# Tuning a nanobody against an Aphanizomenon DUF4351 protein

The target was a DUF4351 domain-containing protein from Aphanizomenon.

Target sequence: MKKSLKKDYNKENKGDCNRGLQQGLQQGEQQGESVLVLRQLTKRFGEIEFSMREKIKKLPTTELEILGESLLDFSQIQDLIDWLAVH

Starting nanobody, numbered sequentially rather than by an antibody scheme: QVQLVETGGGLVQPGGSLKLSCAASGSISSFLAVGWYRQAPGKQRELVATMFRGGPIISEDSVKGRFTISRDNAKNTVYLQMNSLKPEDTAVYYCNAEANSGYGAQYWGQGTQVTVSS

This is the structural model for those sequences.
């Protein structure tokens, strides 16, 4: 009886821990992707305008991954501006 | 040397509307970008919307469809029309202008408080 109660208690704590860890991993992935994309854009085009950097920092990982592929086809900074204006 | 002054903030109920104005002491048509940021208590300042010279608008996903940025170059004024306001929109709203690409010179207003509460 006591083992059953302790196991149930640990199951609930384990579930909350897994949810917090999953959220932390997703936030870390988004932050890492945004930093990498910004470094690549800066390498190609020089300093990125403040408002564009702020928008990129907030993009979800799905959009960051699309941007990461799309930036390989950008030829000028206007391509980035136009991309951000529609996403 | 440019001064930016925001007006139009206030208290509004959820679902309501406000229009913010930002008067500039110089020509806004010469800036690369003009726009709005906001800072809620305990949070970092975040982009709301910015308009680039030439027309493109970049905005935060949470305000798309609800907020509209516009400008009147003759009056050196930038506007933010805010519709369908939510409690989450409660913040100090700041006007911003970006002068030159690559050097990042920025001008900020003092901010105007927007409070959305029932």
């Amino acid at each position: 009886m006591k083992k059953s109660l302790k196991k149930d208690y640990n199951k609930e704590n384990k579930g909350d821990c897994n949810r917090g860890l999953q959220q932390g991993l997703q936030q870390g992935e988004q932050q890492g992707e945004s930093v990498l994309v910004l470094r690549q854009l800066t390498k190609r085009f020089g300093e990125i305008e403040f408002s564009m950097r702020e928008k990129i920092k907030k993009l979800p990982t799905t959009e960051l991954e699309i941007l990461g592929e799309s930036l390989l086809d950008f030829s000028q900074i206007q391509d980035l501006i136009d991309w951000l204006a529609v996403h | 040397q440019v001064q930016l002054v925001e007006t139009g903030g206030g208290l509004v109920q959820p679902g309501g509307s406000l229009k913010l104005s930002c008067a500039a002491s110089g020509s806004i048509s010469s800036f690369l970008a003009v726009g709005w940021y906001r800072q809620a208590p305990g949070k970092q300042r975040e982009l709301v919307a910015t308009m680039f010279r030439g027309g493109p608008i970049i905005s935060e996903d949470s305000v798309k469809g609800r907020f509209t940025i516009s400008r009147d170059n003759a009056k050196n004024t930038v506007y933010l029309q805010m519709n369908s306001l939510k409690p989450e929109d409660t913040a100090v709203y700041y006007c911003n202008a970006e002068a030159n690409s690559g050097y990042g010179a920025q001008y900020w207003g003092q901010g105007t408080q927007v409070t959305v509460s029932s």

All structures and binding effects here were predicted by a model, so experiments might show something different.

## Mutant 1: I58F and E98I

Binder I58, in CDR2, lay against target K55 and L84. Binder E98, in CDR3, sat near the like charge of target E49, touched F50, and hydrogen-bonded to the S51 side chain and the backbone of F50 and S51. Predicted binding after I58F and E98I was far weaker, so the starting design remained the current lead.

The model could not place this mutant reliably. Isoleucine cannot make glutamate's side-chain hydrogen bonds, and phenylalanine may have been too bulky, so either replacement could have been responsible.

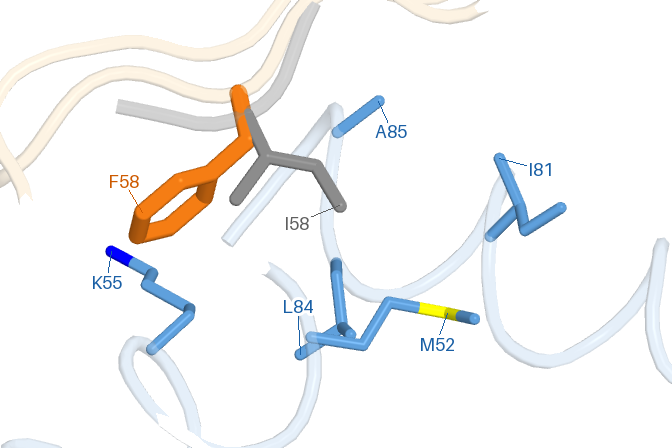
I58F overlaid on the earlier pose, with the old side chain gray, the new one orange, and target M52, K55, I81, L84 and A85 blue. Each close-up shows one of several predicted models, with close polar atoms joined by dashes; a bond that most other predictions lack is treated as absent in the text.

## Mutant 2: F52Y

This replacement added a hydroxyl to a CDR2 ring that rested on target E49, M52 and I81. In the F52Y mutant, modelled recognition of the target was far poorer than in the current lead, and F52 stayed.

No dependable binding pose emerged. The largely hydrophobic patch around target M52 and I81 may have offered the hydroxyl neither room nor a partner.

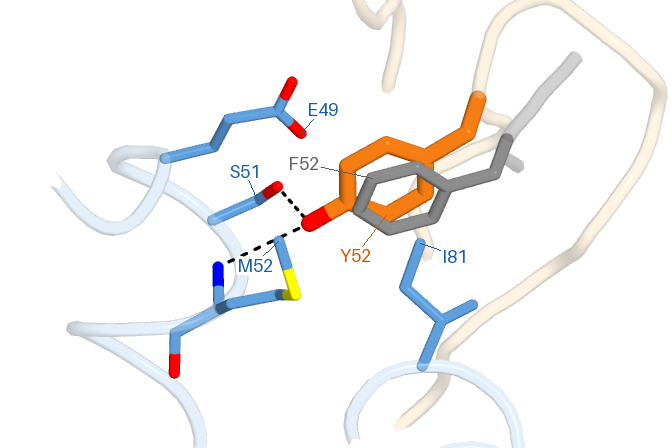
F52Y beside target E49, S51, M52 and I81.

## Mutant 3: A33G

Binder A33, in CDR1, had no steady contact with the target. Computed binding by the A33G mutant trailed that of the current lead by a wide margin, and alanine was kept.

The complex became uncertain, which direct contacts did not explain. Glycine may have loosened the loop or removed internal packing that supported the binding face.

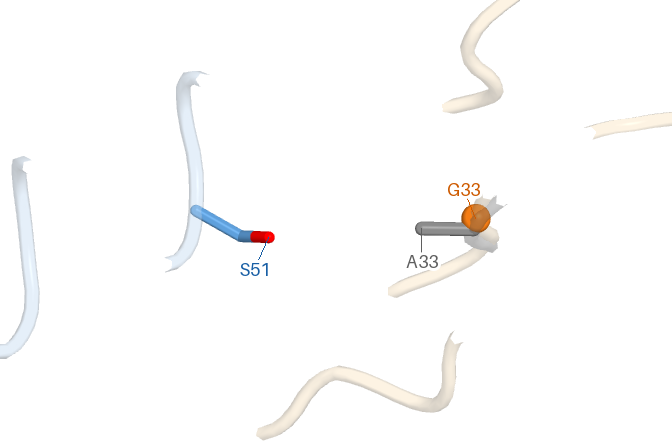
A33G overlaid on the earlier pose, near target S51.

## Mutant 4: S101Y

This replacement put a large aromatic side chain in CDR3, where serine had only grazed target E49. In this model, S101Y appeared to leave the nanobody far worse at binding the target, and it was dropped.

The mutant had no well-defined position on the target. Tyrosine may have crowded the edge of the interface or changed the shape of the loop.

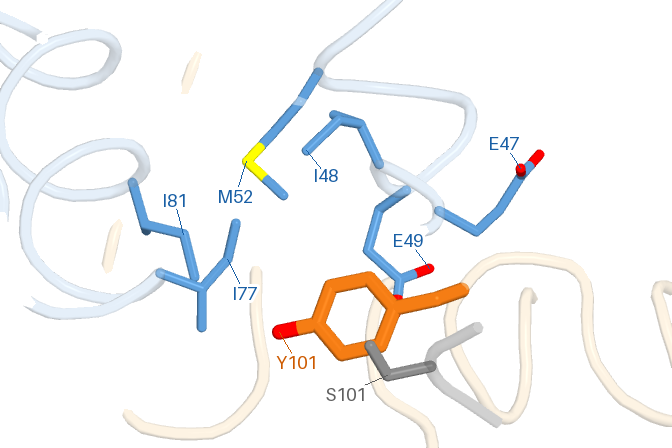
S101Y overlaid on the earlier pose, with target E47, I48, E49, M52, I77 and I81.

## Mutant 5: S101D

The same binder serine, with its faint contact to target E49, became aspartate. Predicted binding after S101D was about the same, so the current lead did not change.

Binder D101 made no lasting contact. Elsewhere, binder Y37 picked up packing on target S51, while binder E98 lost its hydrogen bond to that residue's backbone. A small side chain could apparently stay clear of the target, suggesting that size mattered more than charge here.

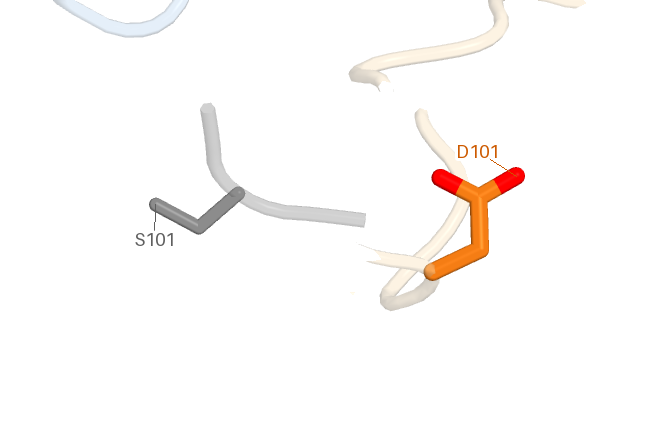
S101D with the old binder overlaid on the new pose and no target residue close enough to draw.

## Mutant 6: I57L

Binder I57, in CDR2, only brushed target A85. In the I57L mutant, predicted recognition was far poorer than in the current lead, and the replacement was discarded.

The model found no convincing pose, and so faint a contact could hardly explain that. Isoleucine branches at its beta carbon and leucine does not, so the replacement may have altered the local backbone between binder P56 and I58, both of which touched the target.

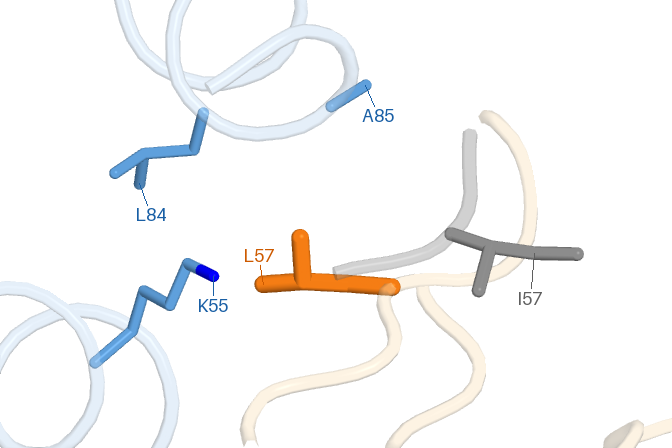
I57L near target K55, L84 and A85.

## Mutant 7: G54S and Y103R

Neither binder G54 in CDR2 nor Y103 in CDR3 had a steady contact with the target. Computed binding by the G54S and Y103R mutant surpassed that of the current lead, and both replacements were carried forward.

Binder S54 hydrogen-bonded to target Q78, while binder R103 just reached target E47. The new bond may have secured CDR2, and a positive charge plausibly suited the acidic stretch around target E47 and E49. Their contributions could not be separated.

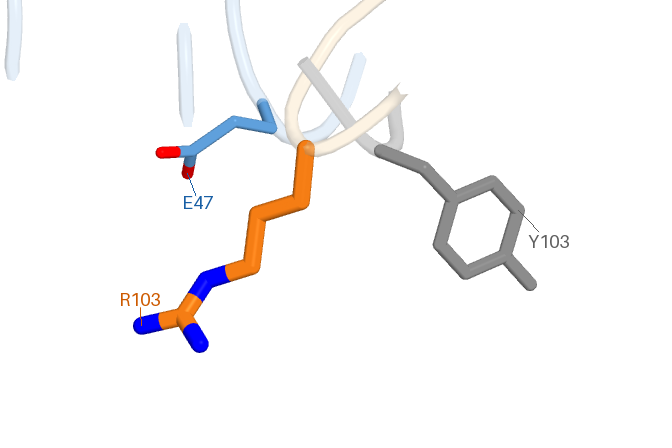
Y103R near target E47.

## Mutant 8: G104V

Binder G104, in CDR3, made no consistent target contact. In this model, G104V appeared to leave the nanobody no better or worse at binding, so mutant 7 remained the current lead.

Valine did not engage the target either. Binder E98 gained a hydrogen bond to target S51 and binder F52 lost its packing on target E49, shifts that may have offset each other.

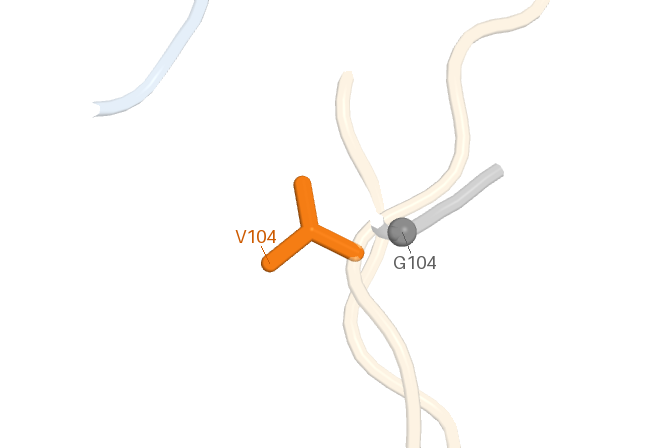
G104V, with no target residue close enough to draw.

## Mutant 9: S101D and R103Y

In the current lead's CDR3, S101 lightly touched target E47 and E49, and binder R103 grazed target E47. Predicted binding after S101D and R103Y was weaker, and neither was kept.

Neither new residue held a contact. Together the replacements removed a positive charge and added a negative one near acidic target residues, which was probably unfavorable. S101D alone had been neutral, hinting that losing arginine mattered, although that earlier test used a different background.

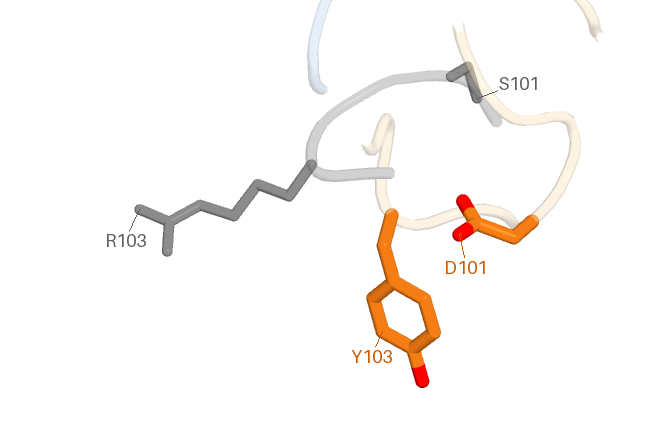
R103Y and S101D with the old binder overlaid on the new pose and no target residue close enough to draw.

## Mutant 10: I58L

This replacement moved the branch in a CDR2 side chain that lay against target K55 and L84. In the I58L mutant, modelled recognition was about equal to that of the current lead, so I58 stayed.

Leucine kept those contacts and added target M52 and A85. Binder E98 gained a hydrogen bond to target S51, but binder F52 and E98 both stopped packing against target E49. The site seemed to accept either similarly sized aliphatic residue, with contacts redistributed for no net gain.

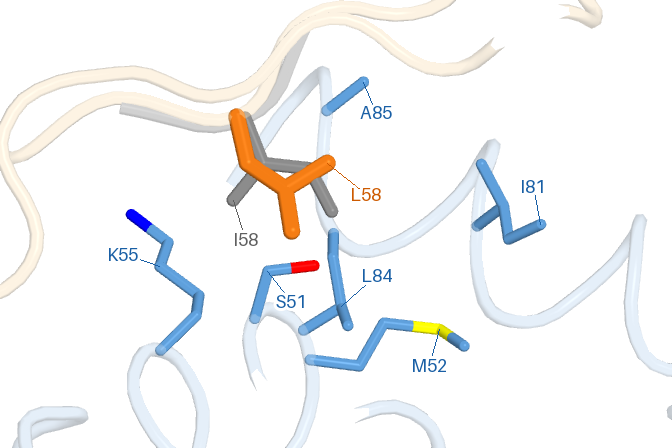
I58L among target S51, M52, K55, I81, L84 and A85.

## Mutant 11: L32S and I57V

Binder L32, in CDR1, rested against target E49, and binder I57, in CDR2, skimmed target A85. Computed binding by the L32S and I57V mutant surpassed that of the current lead, which it replaced.

Binder S32 now hydrogen-bonded to target E49, plausibly a better match for a carboxylate than leucine had been. Binder V57 still only skimmed target A85, but its neighbor I58 gained packing on target S51, M52 and A85. Valine preserved the beta branch that I57L had removed, which may explain why it was tolerated. Neither replacement could be credited alone.

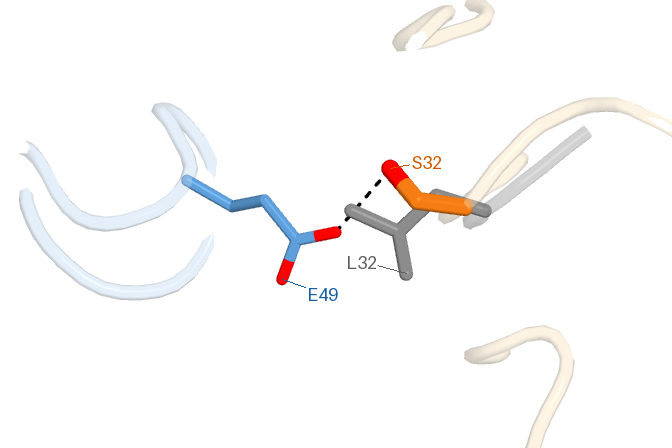
L32S beside target E49.

## Mutant 12: P56E and E98R

Binder P56, in CDR2, sat on target I81. Binder E98 packed against target E49 and F50 and hydrogen-bonded to S51 and the backbone of F50 and S51. In this model, P56E with E98R appeared to leave the nanobody far worse at binding, and mutant 11 remained the current lead.

No reliable complex was predicted. Exposed backbone NH groups at the start of a helix, where target F50 and S51 lay, generally favor an acceptor like glutamate over arginine. P56E also put a charge where proline had met a hydrophobic residue, so either change may have hurt.

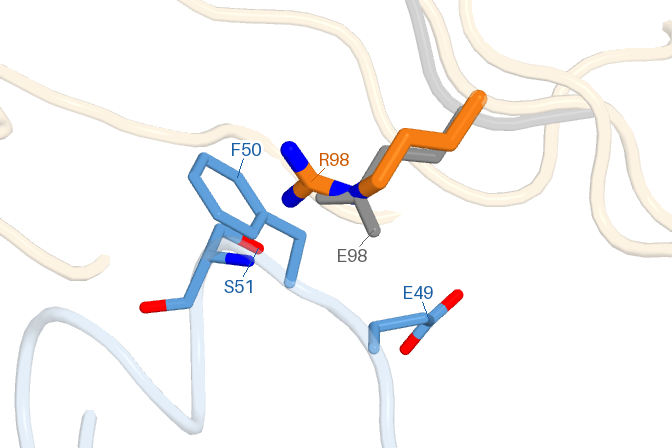
E98R overlaid on the earlier pose, with target E49, F50 and S51.

## Mutant 13: V57Y and E98L

Binder V57 had only a marginal contact with target A85, while binder E98 held the hydrogen bonds at target F50 and S51. Predicted binding after V57Y and E98L was far weaker, and both were dropped.

The model could not settle on a pose. Leucine could not cap the target helix, and tyrosine both added bulk and removed the beta branch at binder position 57. Every mutant lacking E98 had fared badly, which suggested an anchoring role, but each also carried another replacement.

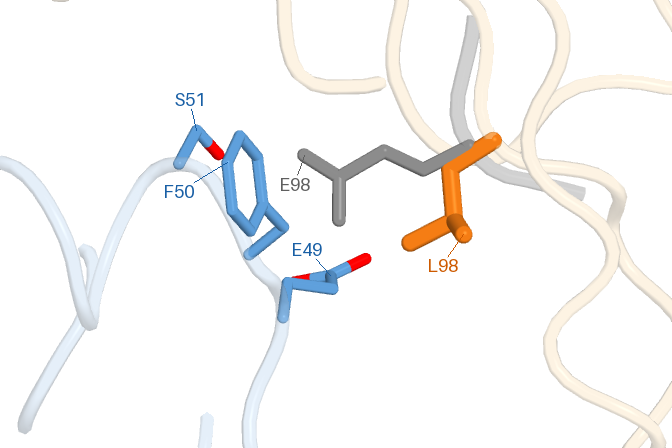
E98L overlaid on the earlier pose, with target E49, F50 and S51.

## Mutant 14: F52W and S54P

In CDR2, binder F52 contacted target E49, M52 and I81, and binder S54 hydrogen-bonded to target Q78. In the F52W and S54P mutant, modelled recognition was far poorer than in the current lead, and neither was retained.

The pose was too uncertain to read contacts from. Tryptophan may have overfilled a snug site, consistent with F52Y. However, proline also removed the serine hydroxyl and constrained the turn, so the cause remained unresolved.

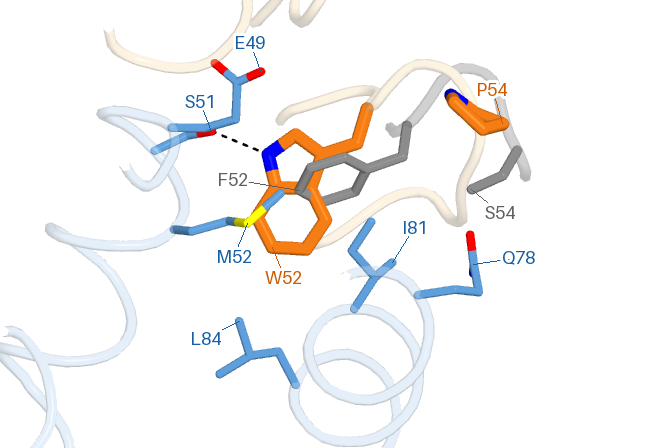
F52W and S54P with target E49, S51, M52, Q78, I81 and L84.

## Mutant 15: G104V

Binder G104 still had no steady target contact in the current lead, which now carried L32S and I57V. Computed binding by the G104V mutant surpassed that of the current lead, and valine was carried forward.

Binder V104 packed against target E47 and hydrogen-bonded to it through its own backbone. Binder N100 gained hydrogen bonds to target E49 and the E47 backbone. Farther away, binder E60 formed a salt bridge with target K58, while binder K64 lost its bond to the backbone of target H87.

Valine may have steadied CDR3 against the target loop. Because the same replacement had been neutral in mutant 8, its benefit apparently depended on L32S, I57V or both.

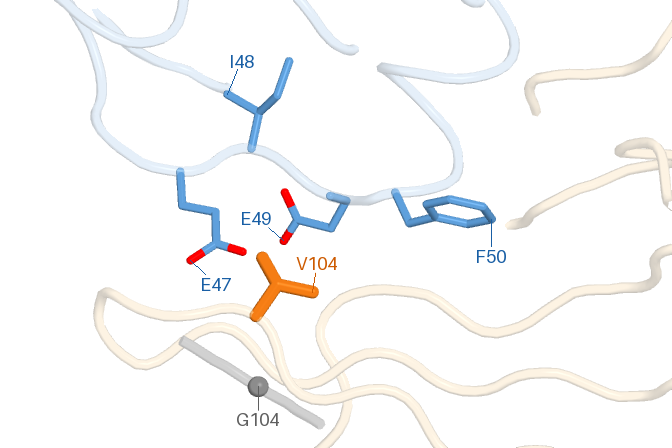
G104V beside target E47, I48, E49 and F50.

## Mutant 16: A99P and V104G

In CDR3, binder A99 had no stable target contact, while V104 packed against and hydrogen-bonded to target E47. In this model, A99P with V104G appeared to leave the nanobody far worse at binding, so the current lead stood.

Neither new residue engaged the target. Binder N100 lost its bonds to target E47 and E49, binder E60 lost its salt bridge to target K58, and binder E98 again faced the like charge of target E49. This largely undid the gains that had come with valine, and proline may have distorted the loop further.

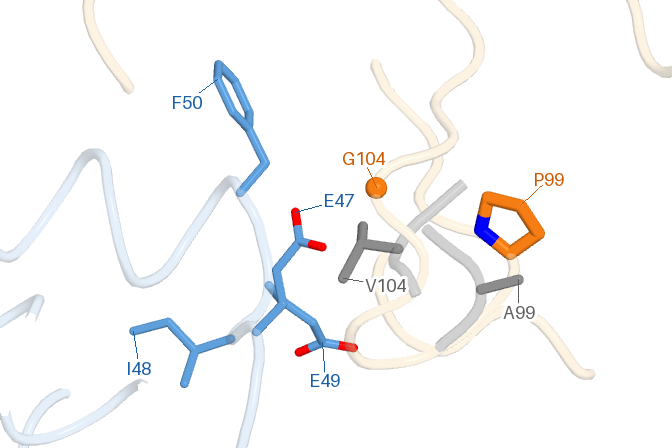
V104G and A99P with target E47, I48, E49 and F50.

## The final design and what this target wants

Mutant 15 was the best overall, with far better predicted binding than the start and a confidently modelled interface. It carried L32S, G54S, I57V, Y103R and G104V.

Final sequence: QVQLVETGGGLVQPGGSLKLSCAASGSISSFSAVGWYRQAPGKQRELVATMFRSGPVISEDSVKGRFTISRDNAKNTVYLQMNSLKPEDTAVYYCNAEANSGRVAQYWGQGTQVTVSS

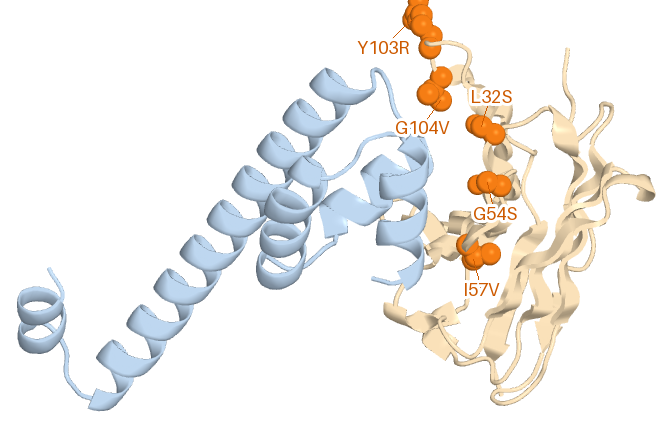
The final complex, with the target pale blue, the binder pale orange and side chains that differ from the start as orange spheres.

The predictions favored a glutamate at binder position 98 to cap the helix at target F50 and S51, with binder Y37, Q106 and W108 surrounding target F50. On the hydrophobic patch of target M52, I81 and L84, they favored binder F52 and either isoleucine or leucine at 58, alongside the retained P56. Binder framework residues, none of them varied, added salt bridges from E46 and E60 to target K58, and from D61 to target K55.

At the edges, the favored designs paired small polar side chains with polar partners: binder S32 and N100 with target E49, and binder S54 with target Q78. Near target E47 they carried binder R103 and, once S32 and V57 were present, V104.

The predictions argued against larger rings at binder position 52, tyrosine at 101 and, less conclusively, losing E98 or making CDR3 more negative at the expense of R103. They also favored keeping alanine at 33 and a beta-branched residue at 57, even though neither position made much contact with the target.